How does a small protein grip a surface that mixes a strand edge, greasy side chains and positive charge? A strand edge needs backbone hydrogen bonds in register, methionines and aromatic rings need close packing, and lysines need their charged tips near water or a polar partner. This is the problem posed by a site on a response regulator receiver domain-containing protein from Chitinophagaceae. All structures and outcomes here are model predictions, untested in the lab.

The target sequence is: MKKHVLLIDDDKDEMIILSAALQDTGLSYKCTWAQGVDHALKMLAYMKPDLIFIDLNMPLRNGIDGISSIRQNGHLHEVPIILYSNNIDDSVDLAMHAGADLCVKKPISINEISALLLNVFGHLDTTQRVSYELP

The starting design, an 80-residue minibinder, is: MKLTKEDAKEFVEIVKKYGGQDVLNISEETVDKLVKIRDKIKKSGNKKLIKRFMAVADGISDGPTAEELEKVAEEILKEN

Predicted starting complex, target first:
Amino acid sequence: MKKHVLLIDDDKDEMIILSAALQDTGLSYKCTWAQGVDHALKMLAYMKPDLIFIDLNMPLRNGIDGISSIRQNGHLHEVPIILYSNNIDDSVDLAMHAGADLCVKKPISINEISALLLNVFGHLDTTQRVSYELP
Amino acid sequence: MKLTKEDAKEFVEIVKKYGGQDVLNISEETVDKLVKIRDKIKKSGNKKLIKRFMAVADGISDGPTAEELEKVAEEILKEN
């Protein structure tokens, strides 16, 4: 069964990196890219991904606001959300309160993203949402 | 607003364009069209059609849905 990942990030290079990491996992996957929070919310009106990656710093609406908005949609409350950002130290508590399941600091290698993806999807197959912070 | 032949044609064209791709970069304009069609179906009150639409739209990248796609398009046309 294909794993559907939604990336919410205004930088298309991040889509290329995530796609390469997904390919490296060997999993059957599909990946949708939303350039911002409002773009993502429109997509989420008709789709339900298995995993959401969201960047903190985006034009117009930031990632914490995005997480809050996504969580207001009840059919998405079980979907894991990973805040994936260059600088998360001051934002971890806010993101977790907004409904993030995990906060990951960039930069990490494609191998590290692949390991994260395998870990998250391994837990999704056997358990509910898991909260981890990567070292 | 009432579902139209153009809505069905547009839905088919979107799914064919993006279907079977592992990586989807769906434009804001295209997403707006999908949301508009979904809203028209919801307003029609046809709960079976909205479920089918949502299943195809959510599975847009799966590739093997061409027959499911055409079935949704035919049902849209019947609502006219």

The binder's short strand, around Leu24, pairs with the target backbone at Cys31 and Trp33. Its second and third helices meet the target helix carrying His39, Lys42, Met43 and Tyr46. Every mutation is in the binder, and each step is compared with the running best, initially the starting design.

What do Asp22Ile, Val35Ile and Arg38His do together? Asp22 forms a salt bridge with target Lys2, Val35 packs against target Lys42 and Tyr46, and Arg38 hydrogen-bonds to the backbone of target Ala45. The combination is predicted to weaken binding, and no reliable pose emerges. Isoleucine cannot make the salt bridge, which may contribute.

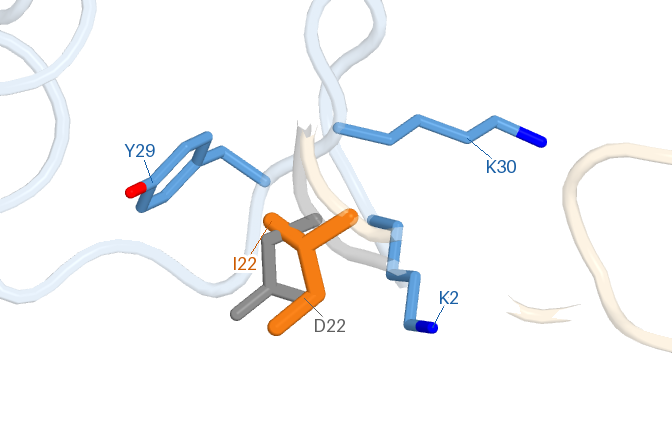
Asp22Ile near target Lys2, Tyr29 and Lys30, with the old side chain gray, the new one orange and target residues blue. Only one of the repeated predictions is pictured each time, with dashes for its possible hydrogen bonds; the text counts only contacts that most of the models share.

How about Val23Tyr, Ile26Leu and Val35Ala? Val23 rests on target Met15, Ile26's backbone hydrogen-bonds to target His39, and Val35 lies against target Lys42 and Tyr46. Predicted binding weakens sharply, leaving the binder's placement uncertain. Alanine offers less packing surface than valine, though either other mutation could be responsible.

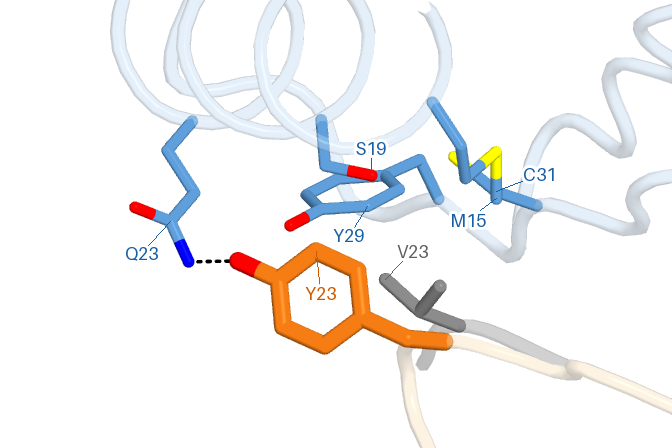
Val23Tyr beside target Met15, Ser19 and Tyr29.

What if Val35Ile and Arg38His come with Ser61Phe? Val35 and Arg38 face the target helix, while Ser61, in the binder's third helix, touches target Lys30. This step is predicted to strengthen binding greatly, and all three mutations enter the running best.

Ile35 keeps valine's contacts, and His38 packs against target Tyr46 and hydrogen-bonds to it. Phe61 spreads across target Met43, Tyr46 and Met47, while its backbone bonds to target Lys30. Elsewhere, binder Glu28 gains contacts with target His39 and Lys42, and binder Leu34 and Asp58 lose some of theirs. Covering a hydrophobic patch with a ring is a plausible source of the gain, but Phe61 is never added alone.

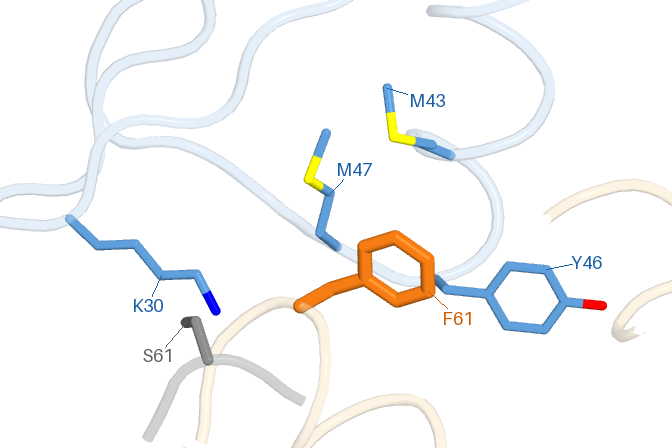
Ser61Phe with target Lys30, Met43, Tyr46 and Met47, the old binder laid onto the new pose.

How do two leucines, His38Leu and Phe53Leu, compare? His38 has its hydrogen bond to target Tyr46, a residue that Phe53 only grazes. The pair is predicted to weaken binding considerably. Leu38 still packs on the tyrosine but cannot bond to it, Leu53 makes no lasting target contact, and binder Ala57 loses touch with the ring. The fit around this tyrosine probably suffers.

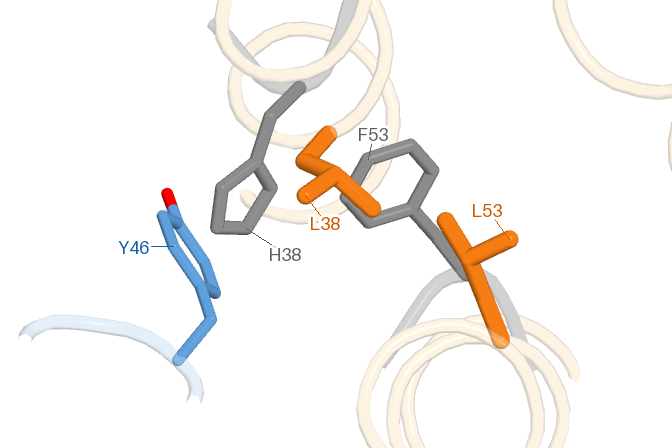
His38Leu and Phe53Leu around target Tyr46.

What follows from Asp22Tyr, Val23Glu and His38Phe? Asp22 pairs backbones with target Cys31, Val23 now only brushes target Met15 and its neighbors, and His38 bonds to target Tyr46. A large loss of binding is predicted. Yet Tyr22 keeps the pairing and packs on target Tyr29, and Glu23 hydrogen-bonds to target Ser19. Phe38 keeps the packing without the hydrogen bond, a loss shared with Leu38 and a possible cause.

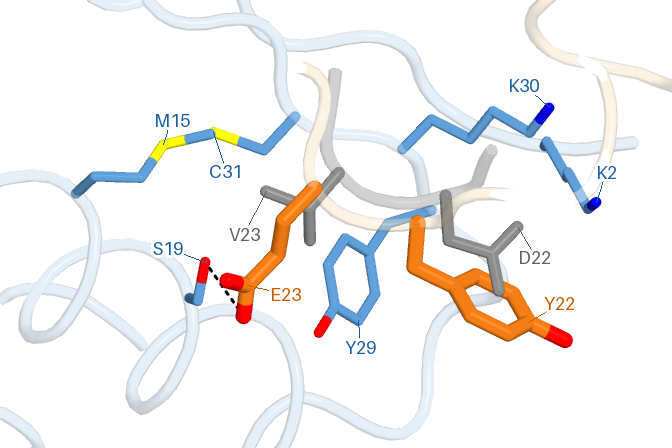
Asp22Tyr and Val23Glu near target Ser19, Tyr29 and Cys31.

Do Gln21Leu and Val23Ile make a difference? Gln21 skims target Lys30, and Val23 sits loosely by target Met15, Ser19, Tyr29 and Cys31. Predicted binding is essentially unchanged, so neither is kept. Ile23 is as loosely engaged as valine, and new backbone bonds, from Leu21 to target Lys30 and Phe61 to target His4, bring no evident benefit.

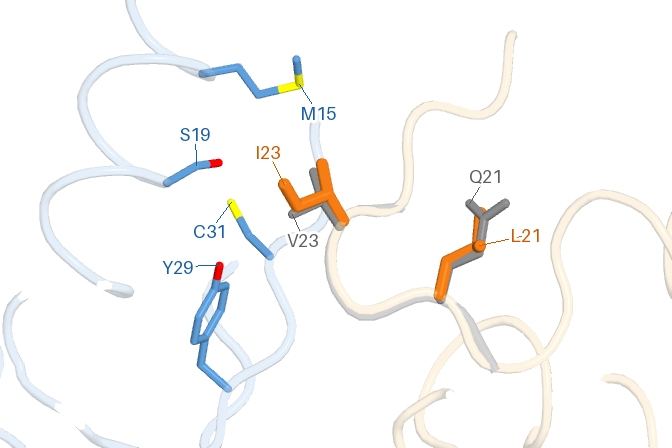
Val23Ile and Gln21Leu, with target Met15, Ser19, Tyr29 and Cys31.

What happens with Asp22Gln, Leu24Ile and Phe61Ser? Asp22 and Leu24 pair with the target strand, Leu24 also packs on target Lys30 and Thr32, and Phe61 covers target Met43, Tyr46 and Met47. The set is predicted to weaken binding severely, and the complex cannot be modelled with confidence. Serine is too small to cover that patch, although the other mutations may matter too.

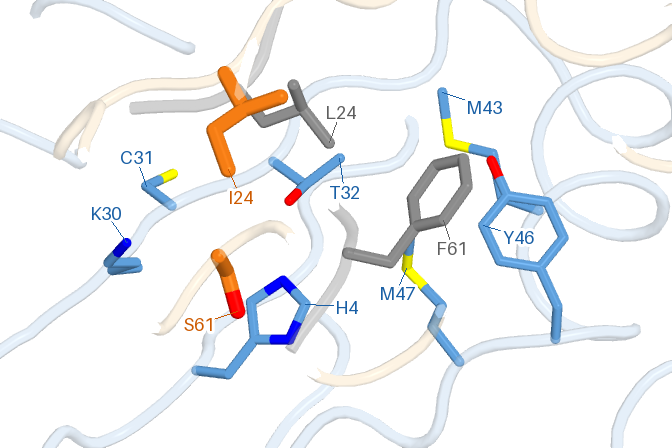
Leu24Ile and Phe61Ser with target Lys30, Thr32, Met43, Tyr46 and Met47.

Where do Val23Phe, Phe53Leu and Met54Glu lead? Val23 and Phe53 touch the target only lightly, whereas Met54 packs on target Tyr46. Binding is predicted to be much weaker. Phe23 reaches target Met15, Cys31 and Trp33, but neither Leu53 nor Glu54 holds a contact, and binder Phe61 leaves target Met43. Extra packing at the strand apparently cannot offset losses along the helix.

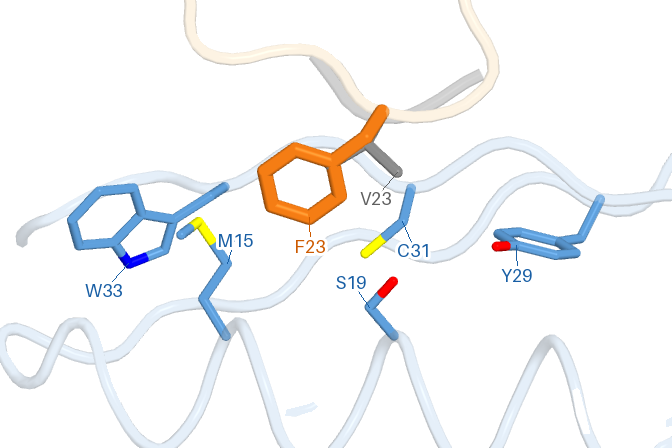
Val23Phe among target Met15, Cys31 and Trp33.

What is the effect of Ile26Leu, Ser27Ala and Phe53Tyr? Ile26's backbone bonds to target His39, Ser27 brushes the same histidine, and Phe53 lies at the fringe of target Tyr46. These mutations are predicted to weaken binding markedly, with no dependable pose. The old contacts do not explain so large an effect.

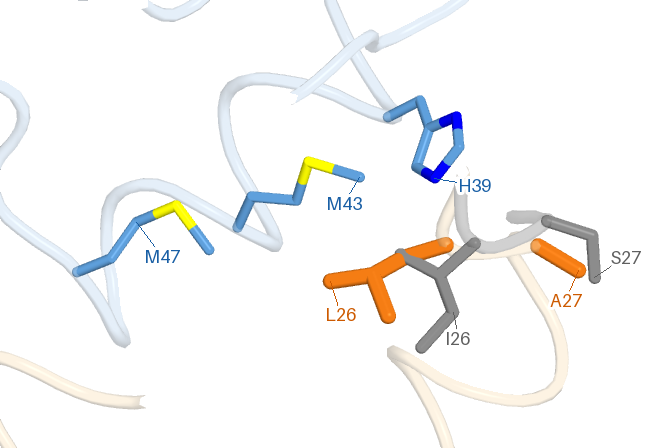
Ile26Leu and Ser27Ala near target His39, Met43 and Met47.

How does the binder respond to Gln21Asp, Val31Tyr and His38Ile? Gln21 is marginal beside target Lys30, Val31 nestles against target Lys42 and Met43, and His38 bonds to target Tyr46. Predicted binding falls steeply, and the docking becomes uncertain. Tyrosine may be too bulky for valine's place, and isoleucine cannot supply histidine's hydrogen bond.

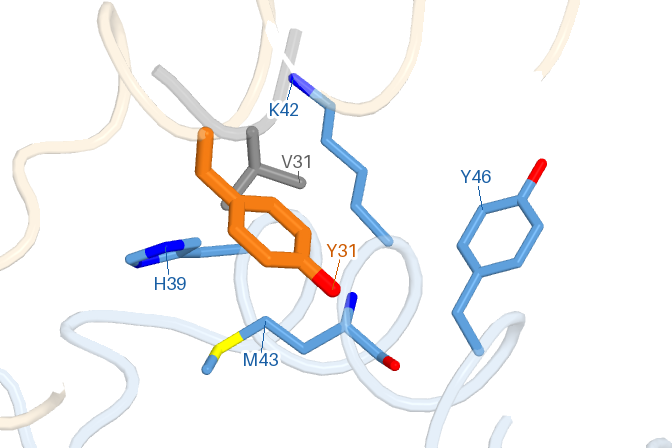
Val31Tyr beside target His39, Lys42, Met43 and Tyr46.

What about the acidic set Asp22Glu, Ile26Asp and Phe61Glu? Asp22 and Ile26 make backbone bonds to target Cys31 and His39, respectively, and Phe61 sits on the target's methionine and tyrosine patch. The step is predicted to weaken binding drastically and yields no trustworthy pose. Despite the target's nearby lysines, a carboxylate is probably a poor replacement for a ring on hydrophobic surface.

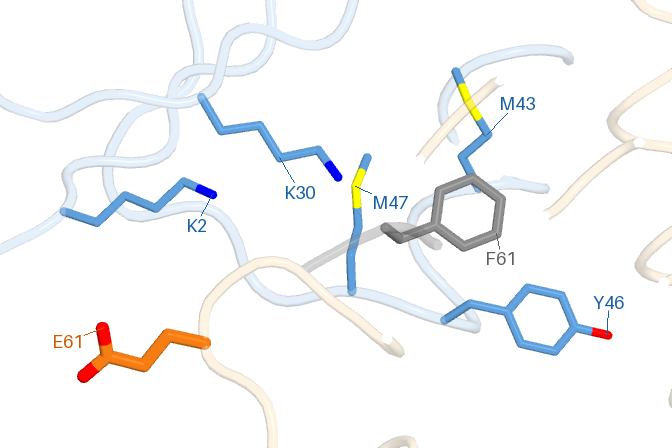
Phe61Glu with target Lys30, Met43, Tyr46 and Met47, the variant laid onto the earlier design's pose.

How do Ser27Gln, Glu28Gln and Ile60Arg fare? Ser27 grazes target His39, Glu28 bonds to that histidine and forms a salt bridge with target Lys42, and Ile60's backbone bonds to target Lys30. They are predicted to weaken binding. Arg60 reaches target Lys2 and His4 and makes a salt bridge with target Asp50, while Gln27 stays peripheral. However, neutral Gln28 retains only packing on the histidine, and binder His38, Met54 and Ala57 each lose an interaction with target Tyr46. Those losses likely outweigh the gains.

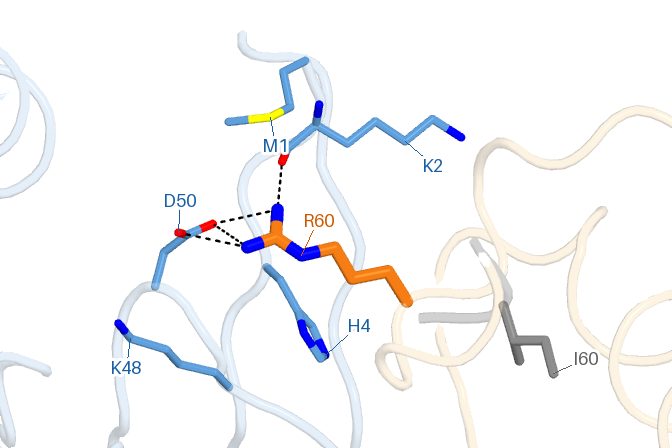
Ile60Arg near target Lys2, His4 and Asp50, the old binder laid onto the new pose.

What comes of Ile35Phe, Phe53Ala and Ile60Leu? Ile35 packs on target Lys42 and Tyr46, Phe53 just reaches that tyrosine, and Ile60 has its backbone bond to target Lys30. Much weaker binding is predicted, without a credible pose. Phe35 could crowd the target helix, while Ala53 might leave a gap within the binder.

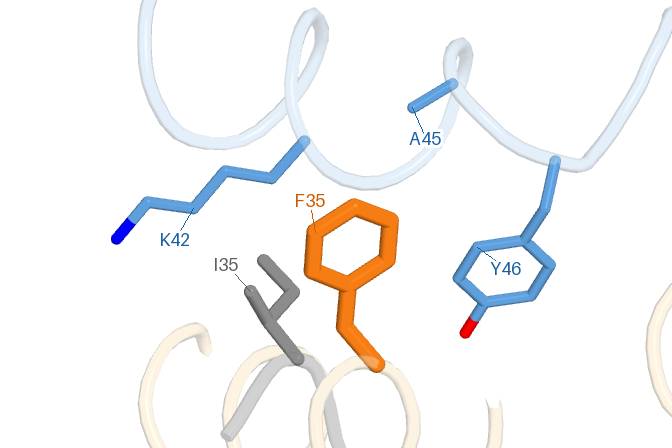
Ile35Phe beside target Lys42, Ala45 and Tyr46.

And Val23Ile, Leu24Met and Glu28Arg? Val23 makes only light contacts, Leu24 lies along the target strand, and Glu28 pairs its charge with target Lys42. The trio is predicted to weaken binding substantially, and its position on the target is unresolved. Ile23 appeared harmless earlier, so suspicion falls on the other two, particularly an arginine that could repel the lysine.

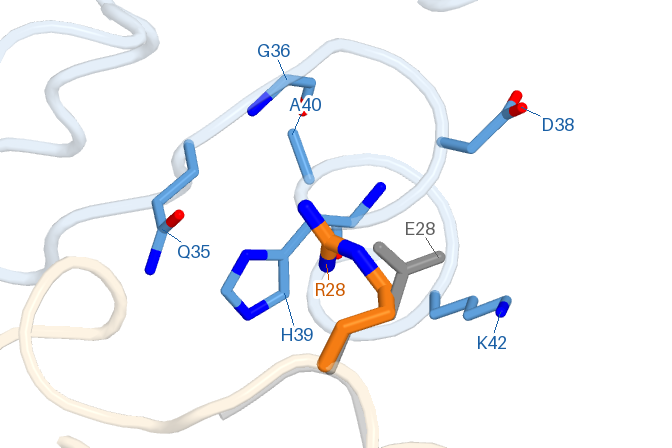
Glu28Arg near target Asp38, His39 and Lys42, the variant laid onto the earlier design's pose.

What do Ile50Tyr and Asp58Arg bring to the third helix? Ile50 has no consistent target contact, and Asp58 hardly reaches target Tyr46. Together they are predicted to strengthen binding, and both join the running best. Arg58 packs on the tyrosine, as binder Leu34 does once more, while Tyr50 makes no stable contact. Arginine's long chain and flat guanidinium group suit an aromatic neighbor, which may explain the gain, though Tyr50 could help indirectly.

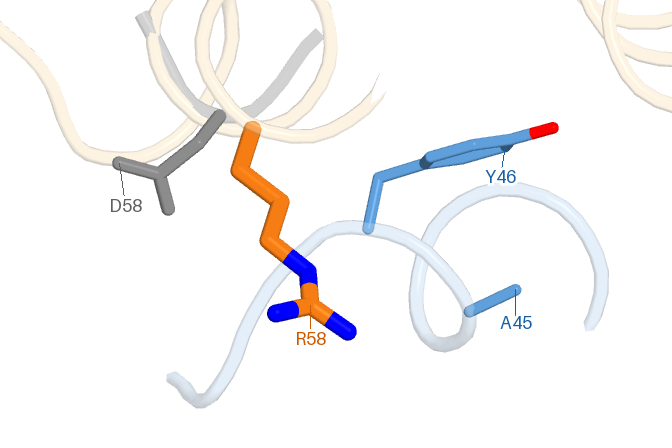
Asp58Arg beside target Ala45 and Tyr46.

How does this design take Val31Glu and His38Phe? Val31 packs on target Lys42 and Met43, and His38 still bonds to target Tyr46. The pair is predicted to weaken binding greatly, with no convincing pose. Glutamate might pay a price for burial beside the methionine, and phenylalanine again lacks a hydrogen-bonding group.

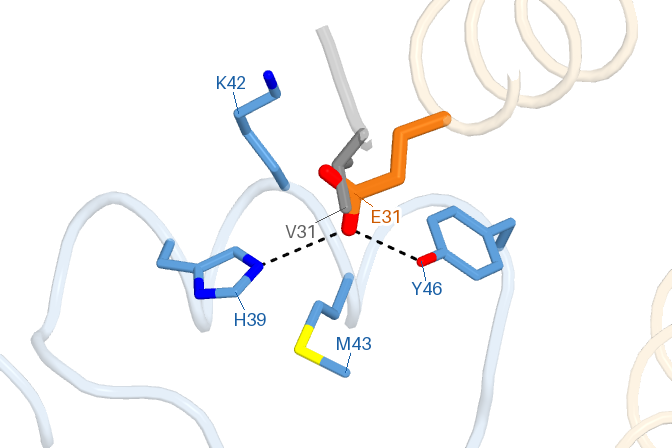
Val31Glu near target His39, Lys42, Met43 and Tyr46.

What changes with Ile26Val, Glu28Asp and Phe61Ile? Ile26 and Glu28 bond to target His39, Glu28 also engages target Lys42, and Phe61 spans target Met43, Tyr46 and Met47. Predicted binding drops heavily, and no pose can be trusted. Each mutation preserves charge or hydrophobicity but shortens the side chain, so reach may matter as well as chemistry.

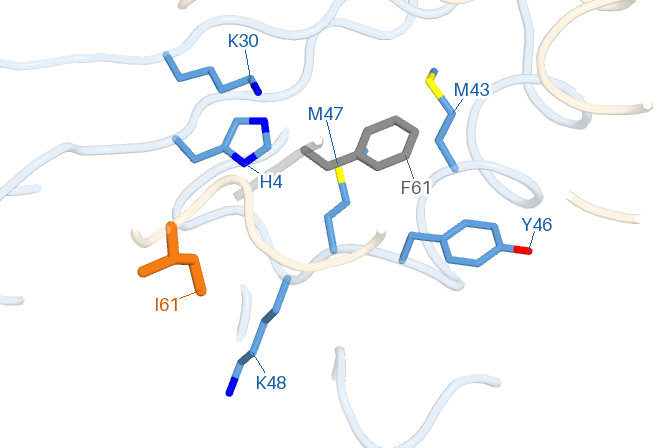
Phe61Ile with target Met43, Tyr46 and Met47, the variant laid onto the earlier design's pose.

What results from Leu24Gln, Ser27Val and Met54Ile? Leu24 packs on target Lys30 and Thr32, Ser27 skims target His39, and Met54 leans on target Tyr46. This step is predicted to weaken binding sharply, leaving the complex poorly defined. Polar glutamine may suit the strand surface less well than leucine, and branched isoleucine may miss the tyrosine.

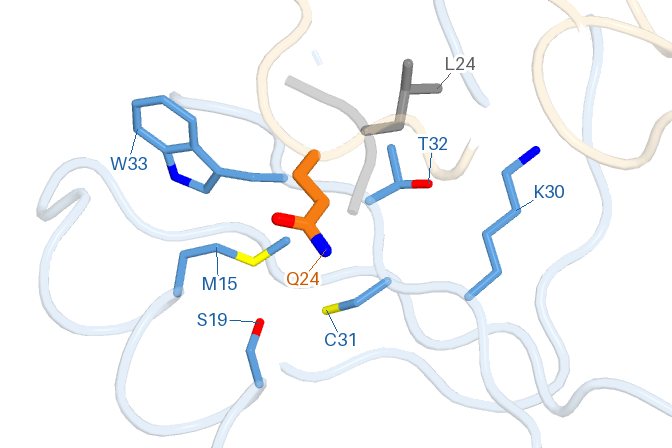
Leu24Gln near target Lys30, Cys31, Thr32 and Trp33.

The best design overall carries Val35Ile, Arg38His, Ile50Tyr, Asp58Arg and Ser61Phe. It has a confidently modelled interface and is predicted to bind far more strongly than the start.

Its sequence is: MKLTKEDAKEFVEIVKKYGGQDVLNISEETVDKLIKIHDKIKKSGNKKLYKRFMAVARGIFDGPTAEELEKVAEEILKEN

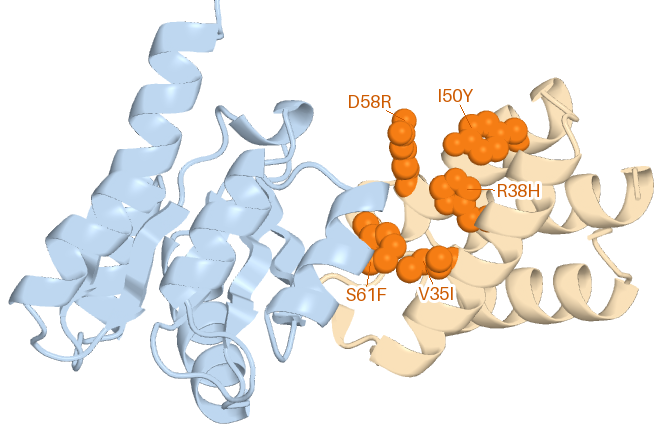
The final complex, with the target pale blue, the binder pale orange and side chains that differ from the start as orange spheres.

What does this target want from a binder? Because the mutations came in groups, individual preferences remain inferences. The predictions favor surrounding target Tyr46 with nonpolar side chains at binder positions 34, 35, 54 and 57, a hydrogen-bonding histidine at 38 and a long arginine at 58. They favor an aromatic ring at binder position 61, spanning target Met43, Tyr46 and Met47, and a compact hydrophobic residue at 31. Target Lys42 is matched by binder Glu28 and Asp32, while the backbones of binder Asp22 and Leu24 pair with the target strand.

The predictions disfavor a purely nonpolar residue at binder position 38, a smaller or acidic one at 61, bulk or charge at 31, and shortening Glu28 or removing its negative charge. Replacing binder Leu24, Ile26 or Phe53 also comes with weaker predicted binding every time. Above all, they argue against adding peripheral contacts at the expense of the fit around target Tyr46.